An arginine in a loop of the target, a cyanophage baseplate Pam3 plug gp18 domain-containing protein from Pseudomonadota, was the landmark of this site. The starting nanobody met it with a tryptophan, a histidine, a proline and a salt-bridging aspartate.

Target: MATYEIPLSPSNQRFKVTLNGIAYQLSLVWRNSSIGGWYLDIAQPDGTPLVTGIPLTLGTSIIEQYQHKIPGQLFVITRDGQNPTFDGLGTTTKLYWVDP

Starting binder: QLQLQESGPGLVKPSETLSLTCTVSGGSVSNSKYLWGWIRQPPGKGLEWIGHISSVQLADYNPSLENRVTISVDTSKNQFSLKLSSVTAADTAVYYCARKRIGDGDTDPLYYDYRGQGTLVTVSS

Predicted complex (target, then binder):
């Protein structure tokens, strides 16, 4: 079972990554909603959406309900055990991929 | 009721590895609602956060210690552990294991809902 940290920085970003041999485009966006937080969109490398609007939260895999589209798991861990802050992405907030 | 009990050698020689185990009873290290942490208090000083680990064995560490520290989980024994390598006298402290509920609203990394009694580890030749 392979585990990879997806490197992030505290800025809106879009990049390509290969996970479990499959290429994806990931987008991270901070949203100032009533809850507030970092959100992830996962797309094919050409930008065709797979899943959008996934909040970064701790606990179970944030893609648990999307296994048929994205085989694997994504986990968030934070230093204080609370939801991510804007400035903490990549340092106090880390995102990990785990192969199926 | 949940109980956390630290165990391990109380005396460690300089340059060696400090190794502690926390045995969890009345709860499960596999519960995804919690983080399992280690903190310490050197003599005459305040508490210092060492790190914590999730139920899926993903850890975060104090940046000042991250090159020397490993936290791990043994689900078969319902335990989690701390290894701190290359110790010096500065690592002498009371070490506590602890549990934190995810999303409890407390941003202090030293706040935990349960903490063990602590165990003194002395680094001395």
């Amino acid at each position: 079972m392979a585990t990879y940290e997806i490197p992030l920085s505290p800025s809106n970003q879009r990049f390509k990554v290969t996970l479990n041999g499959i290429a994806y485009q990931l987008s991270l966006v901070w949203r100032n909603s009533s809850i507030g937080g970092w959100y992830l969109d996962i797309a094919q490398p050409d930008g065709t959406p797979l899943v959008t609007g996934i909040p970064l939260t701790l606990g179970t895999s944030i893609i648990e309900q999307y296994q048929h589209k994205i085989p694997g798991q994504l986990f968030v861990i934070t230093r204080d055990g609370q939801n991510p802050t804007f400035d903490g992405l990549g340092t106090t907030t880390k995102l990990y991929w785990v192969d199926p | 009721q949940l109980q956390l009990q630290e165990s391990g050698p109380g005396l460690v020689k300089p340059s060696e590895t400090l190794s502690l185990t926390c045995t969890v009873s009345g709860g499960s290290v596999s519960n995804s609602k919690y983080l399992w942490g280690w903190i310490r208090q050197p003599p005459g000083k305040g508490l210092e956060w060492i790190g914590h680990i999730s139920s899926v064995q993903l850890a975060d560490y104090n940046p000042s210690l991250e090159n020397r520290v490993t936290i791990s989980v043994d689900t078969s024994k319902n335990q989690f552990s701390l290894k701190l390598s290359s110790v010096t006298a500065a690592d002498t402290a009371v070490y506590y294991c602890a549990r934190k509920r995810i999303g409890d609203g407390d941003t202090d990394p030293l706040y935990y809902d349960y903490r063990g009694q602590g165990t003194l580890v002395t680094v001395s030749s």

All structures and binding effects here were computed, and none was tested by experiment. Numbering runs sequentially along each chain rather than by an antibody scheme.

That arginine, target R79, lay against binder W49, H52 and P63 and paired with binder D60, which also reached target K94. Binder L35, H52, V56 and L58 covered a hydrophobic patch on the target's strands, made of F75, I77 and Y96. CDR3 ran along target D80, G81 and Q82. Each step changed the parent, meaning the best design so far.

Variant K100N sharply decreased predicted affinity relative to the parent. The CDR3 lysine had rested against target D80, and with asparagine the binder could not be placed reliably. A long, positive side chain probably suited this acidic neighbour better than a short, neutral one.

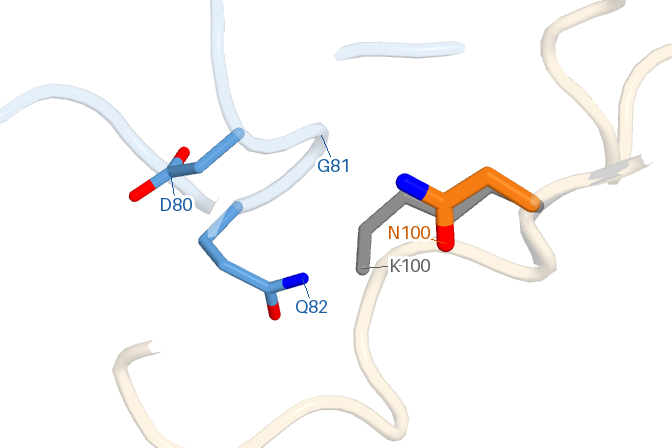
K100N laid onto the parent's pose, with the old side chain gray, the new one orange, and target D80, G81 and Q82 blue. These views use one predicted model apiece and draw its polar contacts as dashes; the discussion ignores those that don't recur across predictions.

The G105L change seemed to hurt predicted binding badly. This CDR3 glycine had hydrogen-bonded through its backbone to target Q82, whereas the variant had no dependable pose. The loop may have needed glycine's small size or backbone freedom.

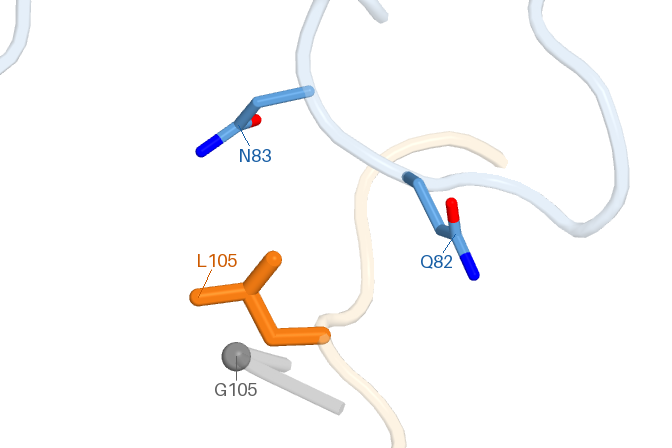
G105L beside target Q82 and N83.

T107S was predicted to be binding-neutral. In CDR3, threonine had only grazed target D80 and Q82, while serine settled against D80. Losing the methyl group apparently mattered little, and the parent kept its threonine.

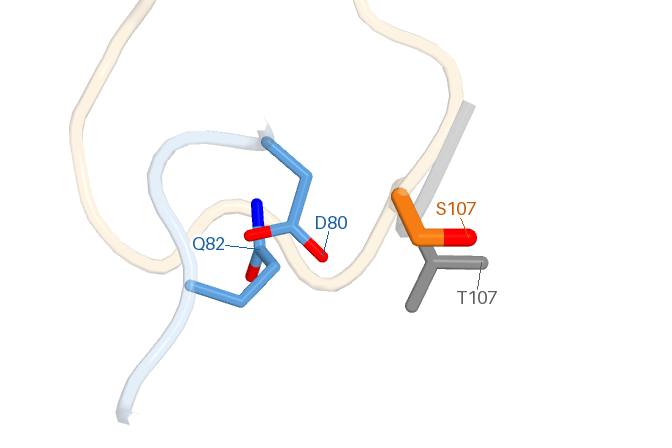
T107S with target D80 and Q82.

Variant L58Y, in the binder's CDR2, greatly decreased modelled affinity. Leucine had lain against target F75 and Y96, and tyrosine left the binding arrangement uncertain. A rigid ring with a polar tip was probably hard to fit into this hydrophobic patch.

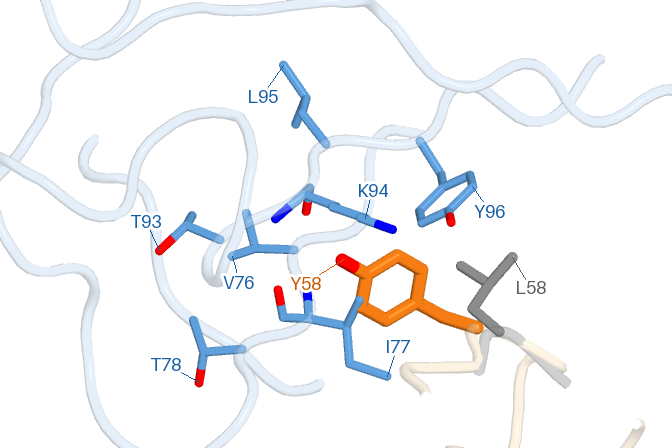
L58Y laid onto the parent's pose, near target I77, K94 and Y96.

The G105Y change seemed to hurt severely in the prediction. Glycine's backbone bond to target Q82 again gave way to an unreliable pose. Aliphatic and aromatic replacements had fared alike, which suggested a constraint on space or loop shape.

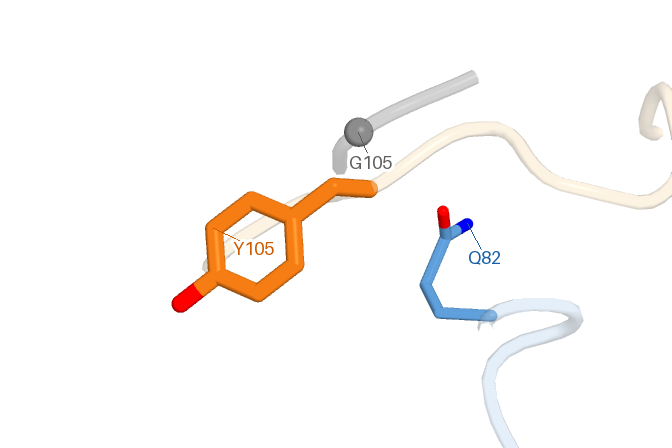
G105Y superimposed on the parent's pose at target Q82.

Y61H was neutral for computed binding and was not kept. Either ring at this CDR2 position merely brushed target R79, consistent with a peripheral role. Binder T107 came to rest on target D80 without evident benefit.

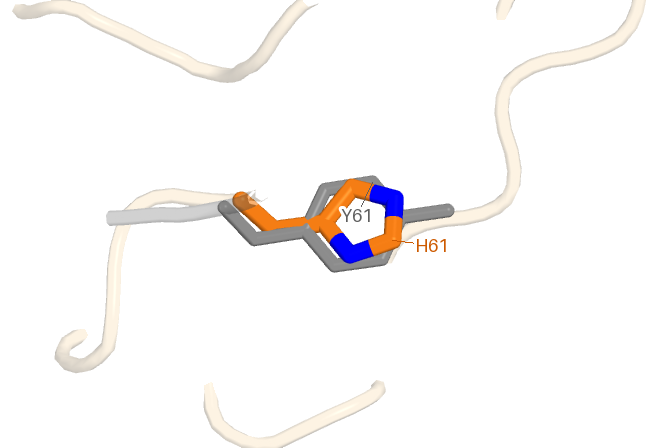
Y61H, with no target residue near enough to be drawn.

Variant I102P had far lower predicted affinity than the parent. The CDR3 isoleucine had made hydrophobic contact with target L58, and no trustworthy pose emerged with proline. Proline has less reach and restricts the backbone, and either property could have unsettled the loop.

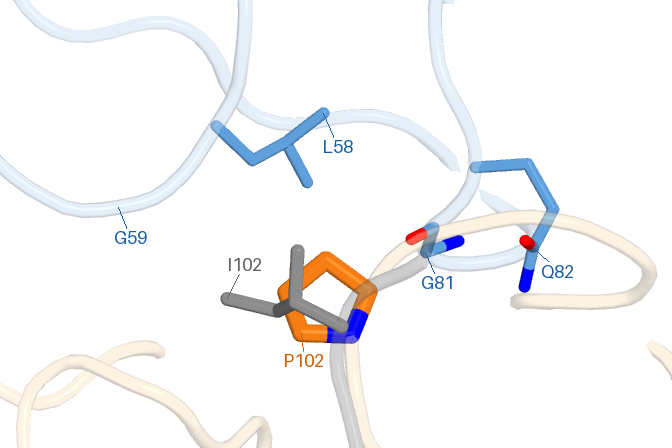
I102P laid onto the parent's pose, with target L58, G59, G81 and Q82.

The D106Y change seemed to help predicted binding, and the variant became the parent. Both residues bonded to target Q82 through the CDR3 backbone, which a new side chain need not disturb. The contacts did not explain the gain.

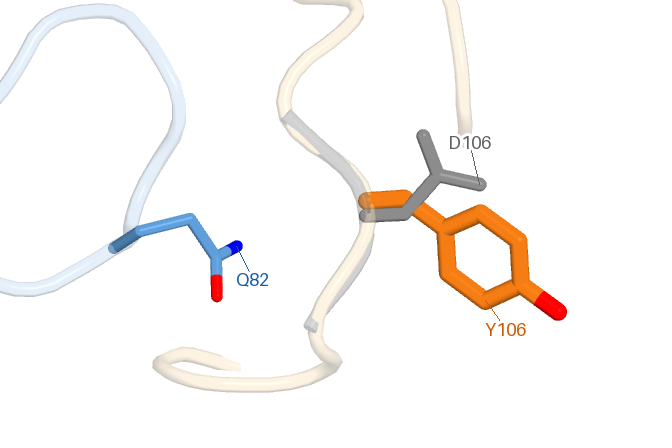
D106Y next to target Q82.

V56L was a large loss for modelled binding. This CDR2 position still touched target F75, and binder A59 even gained a backbone hydrogen bond to target Y96. The contacts left the loss unexplained, though the shorter, beta-branched valine may have fitted better.

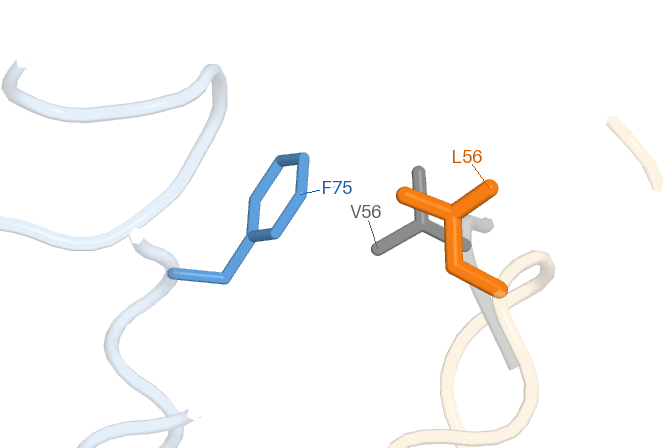
V56L against target F75.

Variant H52N roughly matched the parent in predicted affinity and was not carried forward. The CDR2 histidine had hydrogen-bonded to the backbone of target T78 and leaned on R79. Asparagine bonded to the backbone of R79 instead, while binder P63 lost contact with that arginine. One compact polar group could apparently stand in for another.

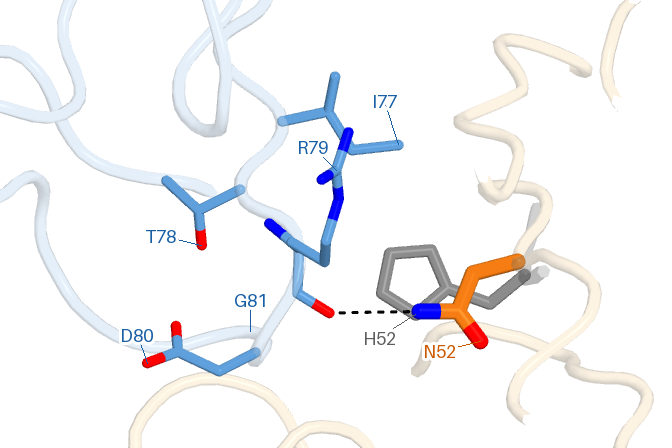
H52N along target residues I77 to G81.

The D104S change seemed to hurt computed binding. Serine preserved the backbone and side-chain hydrogen bonds from this CDR3 position to target Q82. Elsewhere, binder K100 gained a bond to the backbone of target D80, and binder L35 left target I77. The cost may have come from that lost packing or from the missing negative charge.

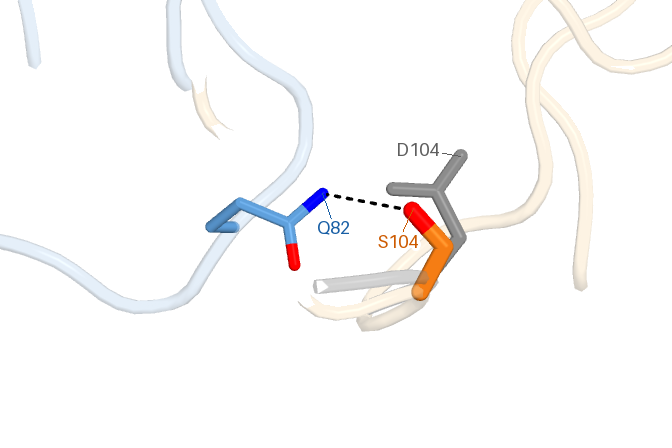
D104S beside target Q82.

D104K was a heavy predicted loss. Lysine kept the backbone bond to target Q82 but not the side-chain bond, and binder K100 again bonded to the backbone of target D80. Taken with serine, this suggested a preference for a short hydrogen-bond acceptor, ideally an acidic one.

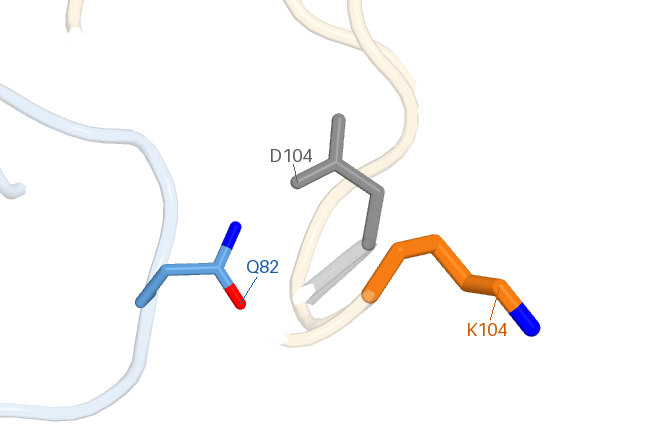
D104K with target Q82.

Variant H52Y steeply decreased modelled affinity. Tyrosine lost histidine's bond to the backbone of target T78 and scarcely reached R79, while binder L35 came away from target I77. Since asparagine had been tolerated, the larger ring was the likely difficulty.

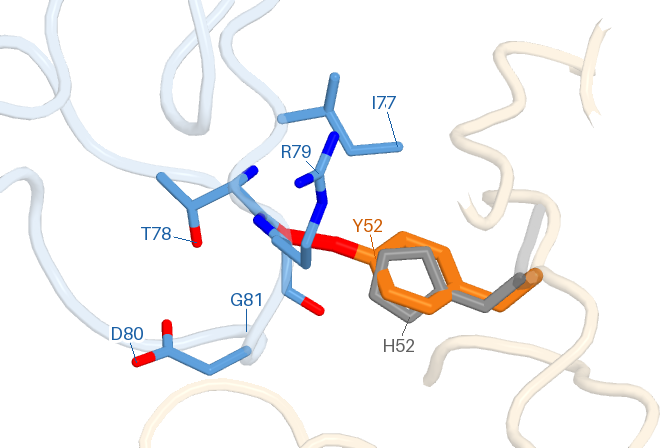
H52Y near target residues I77 to G81.

The binder's L58F change seemed to hurt predicted binding. Phenylalanine retained leucine's contacts with target F75 and Y96 and extended to T3 and V98, so touching more of the target did not ensure a better fit. The loss was milder than with tyrosine, perhaps because there was no hydroxyl to accommodate.

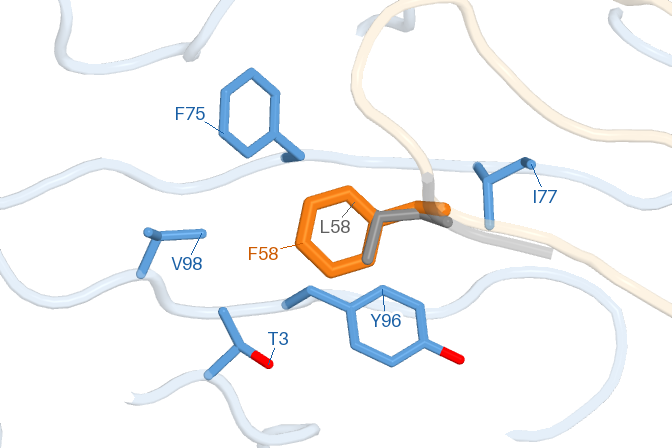
L58F among target T3, F75, I77, Y96 and V98.

L58I was a gain for predicted binding and joined D106Y in the parent. Isoleucine held on to target F75 and Y96 and added I77, which also gained contact with binder D60 and lost it with binder L35. Branching nearer the backbone probably matched the patch better, without the bulk of a ring.

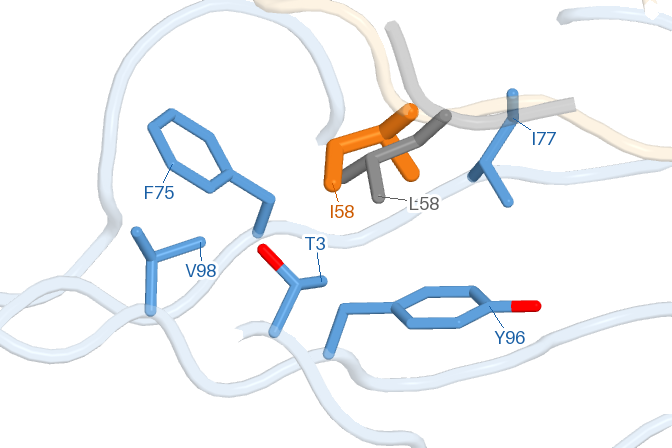
L58I among target T3, F75, I77, Y96 and V98.

Variant A59P decreased computed affinity relative to this new parent. Both residues only skimmed target I77 and Y96, so the contacts offered no explanation. Proline may have strained the CDR2 backbone between binder I58 and D60.

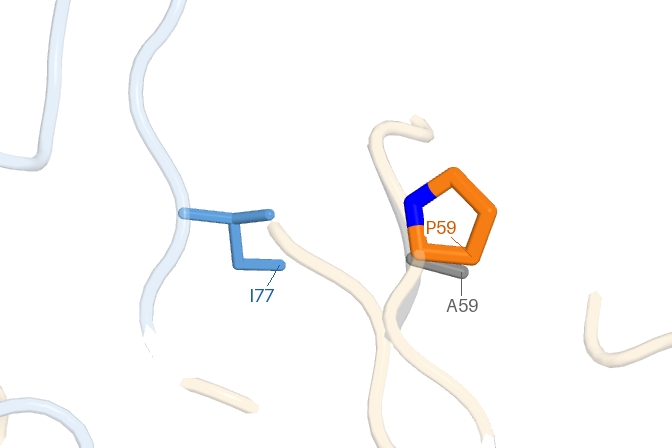
A59P near target I77.

The I102L change seemed to hurt modelled binding greatly. Leucine still met target L58 and added G81, and binder I58 reached target T3. However, binder H52 and D60 both lost contact with target I77, and H52 lost its bond to the backbone of target T78. Altered branching in CDR3 appeared to have disturbed the seating of CDR2.

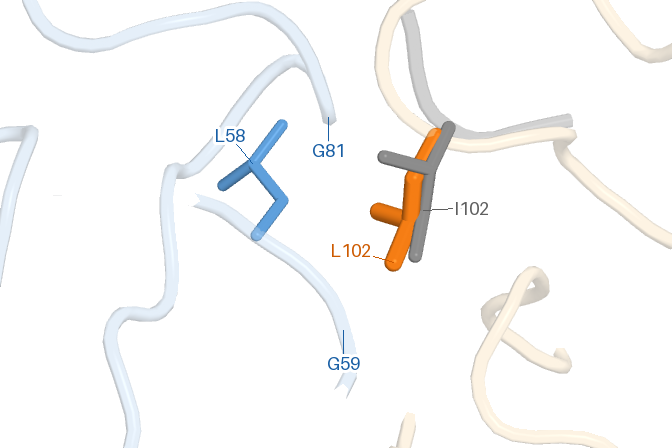
I102L with target L58, G59 and G81.

S54L was a predicted gain for binding and was kept. The CDR2 serine had made no lasting target contact, whereas leucine lightly touched target G59, V76 and I77. Binder L35 returned to target I77, although binder D60 lost its salt bridge to target K94 and binder K100 its packing on target D80. Fuller hydrophobic cover around I77 may have outweighed those losses.

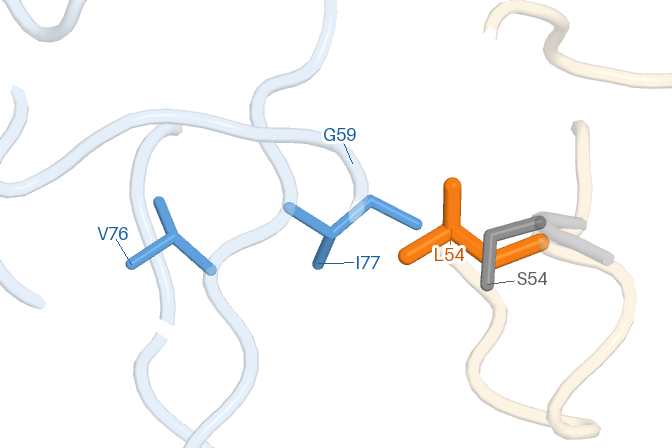
S54L beside target G59, V76 and I77.

The best design overall was S54L+L58I+D106Y, which was predicted to bind far better than the start and had a confidently modelled interface.

Final binder: QLQLQESGPGLVKPSETLSLTCTVSGGSVSNSKYLWGWIRQPPGKGLEWIGHILSVQIADYNPSLENRVTISVDTSKNQFSLKLSSVTAADTAVYYCARKRIGDGYTDPLYYDYRGQGTLVTVSS

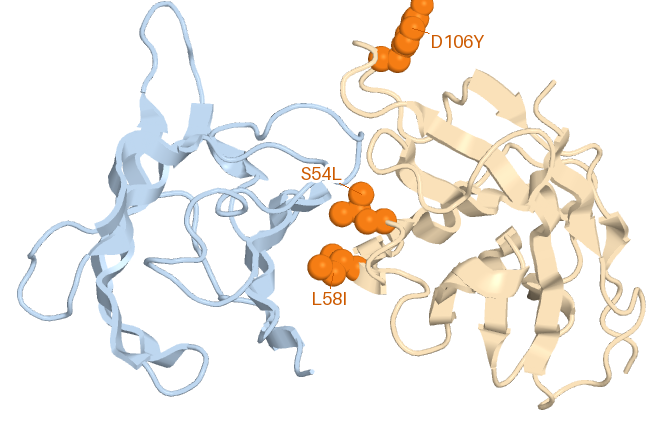
The whole final complex, with the target pale blue, the binder pale orange and the side chains of S54L+L58I+D106Y as orange spheres.

Over the target's F75, I77 and Y96, the predictions favored closely fitted aliphatic side chains on the binder: valine at 56, isoleucine at 58 and leucine at 54, alongside L35. At the target's T78 and R79 they favored a compact hydrogen-bonding residue, histidine or asparagine, at binder position 52. Binder W49, D60 and P63 also surrounded that arginine, but were never varied.

In CDR3, the predictions favored lysine at 100, isoleucine at 102 against target L58, aspartate at 104 for target Q82, glycine at 105 and tyrosine at 106, with the loop's backbone bonded to target G81 and Q82. They argued against aromatic rings at binder position 58, tyrosine at 52, bulk at 105, proline at 59 or 102, and removing the charge at 100 or 104. Even leucine was strongly disfavored at 56 and 102, so a hydrophobic side chain appeared to need the matching shape as well.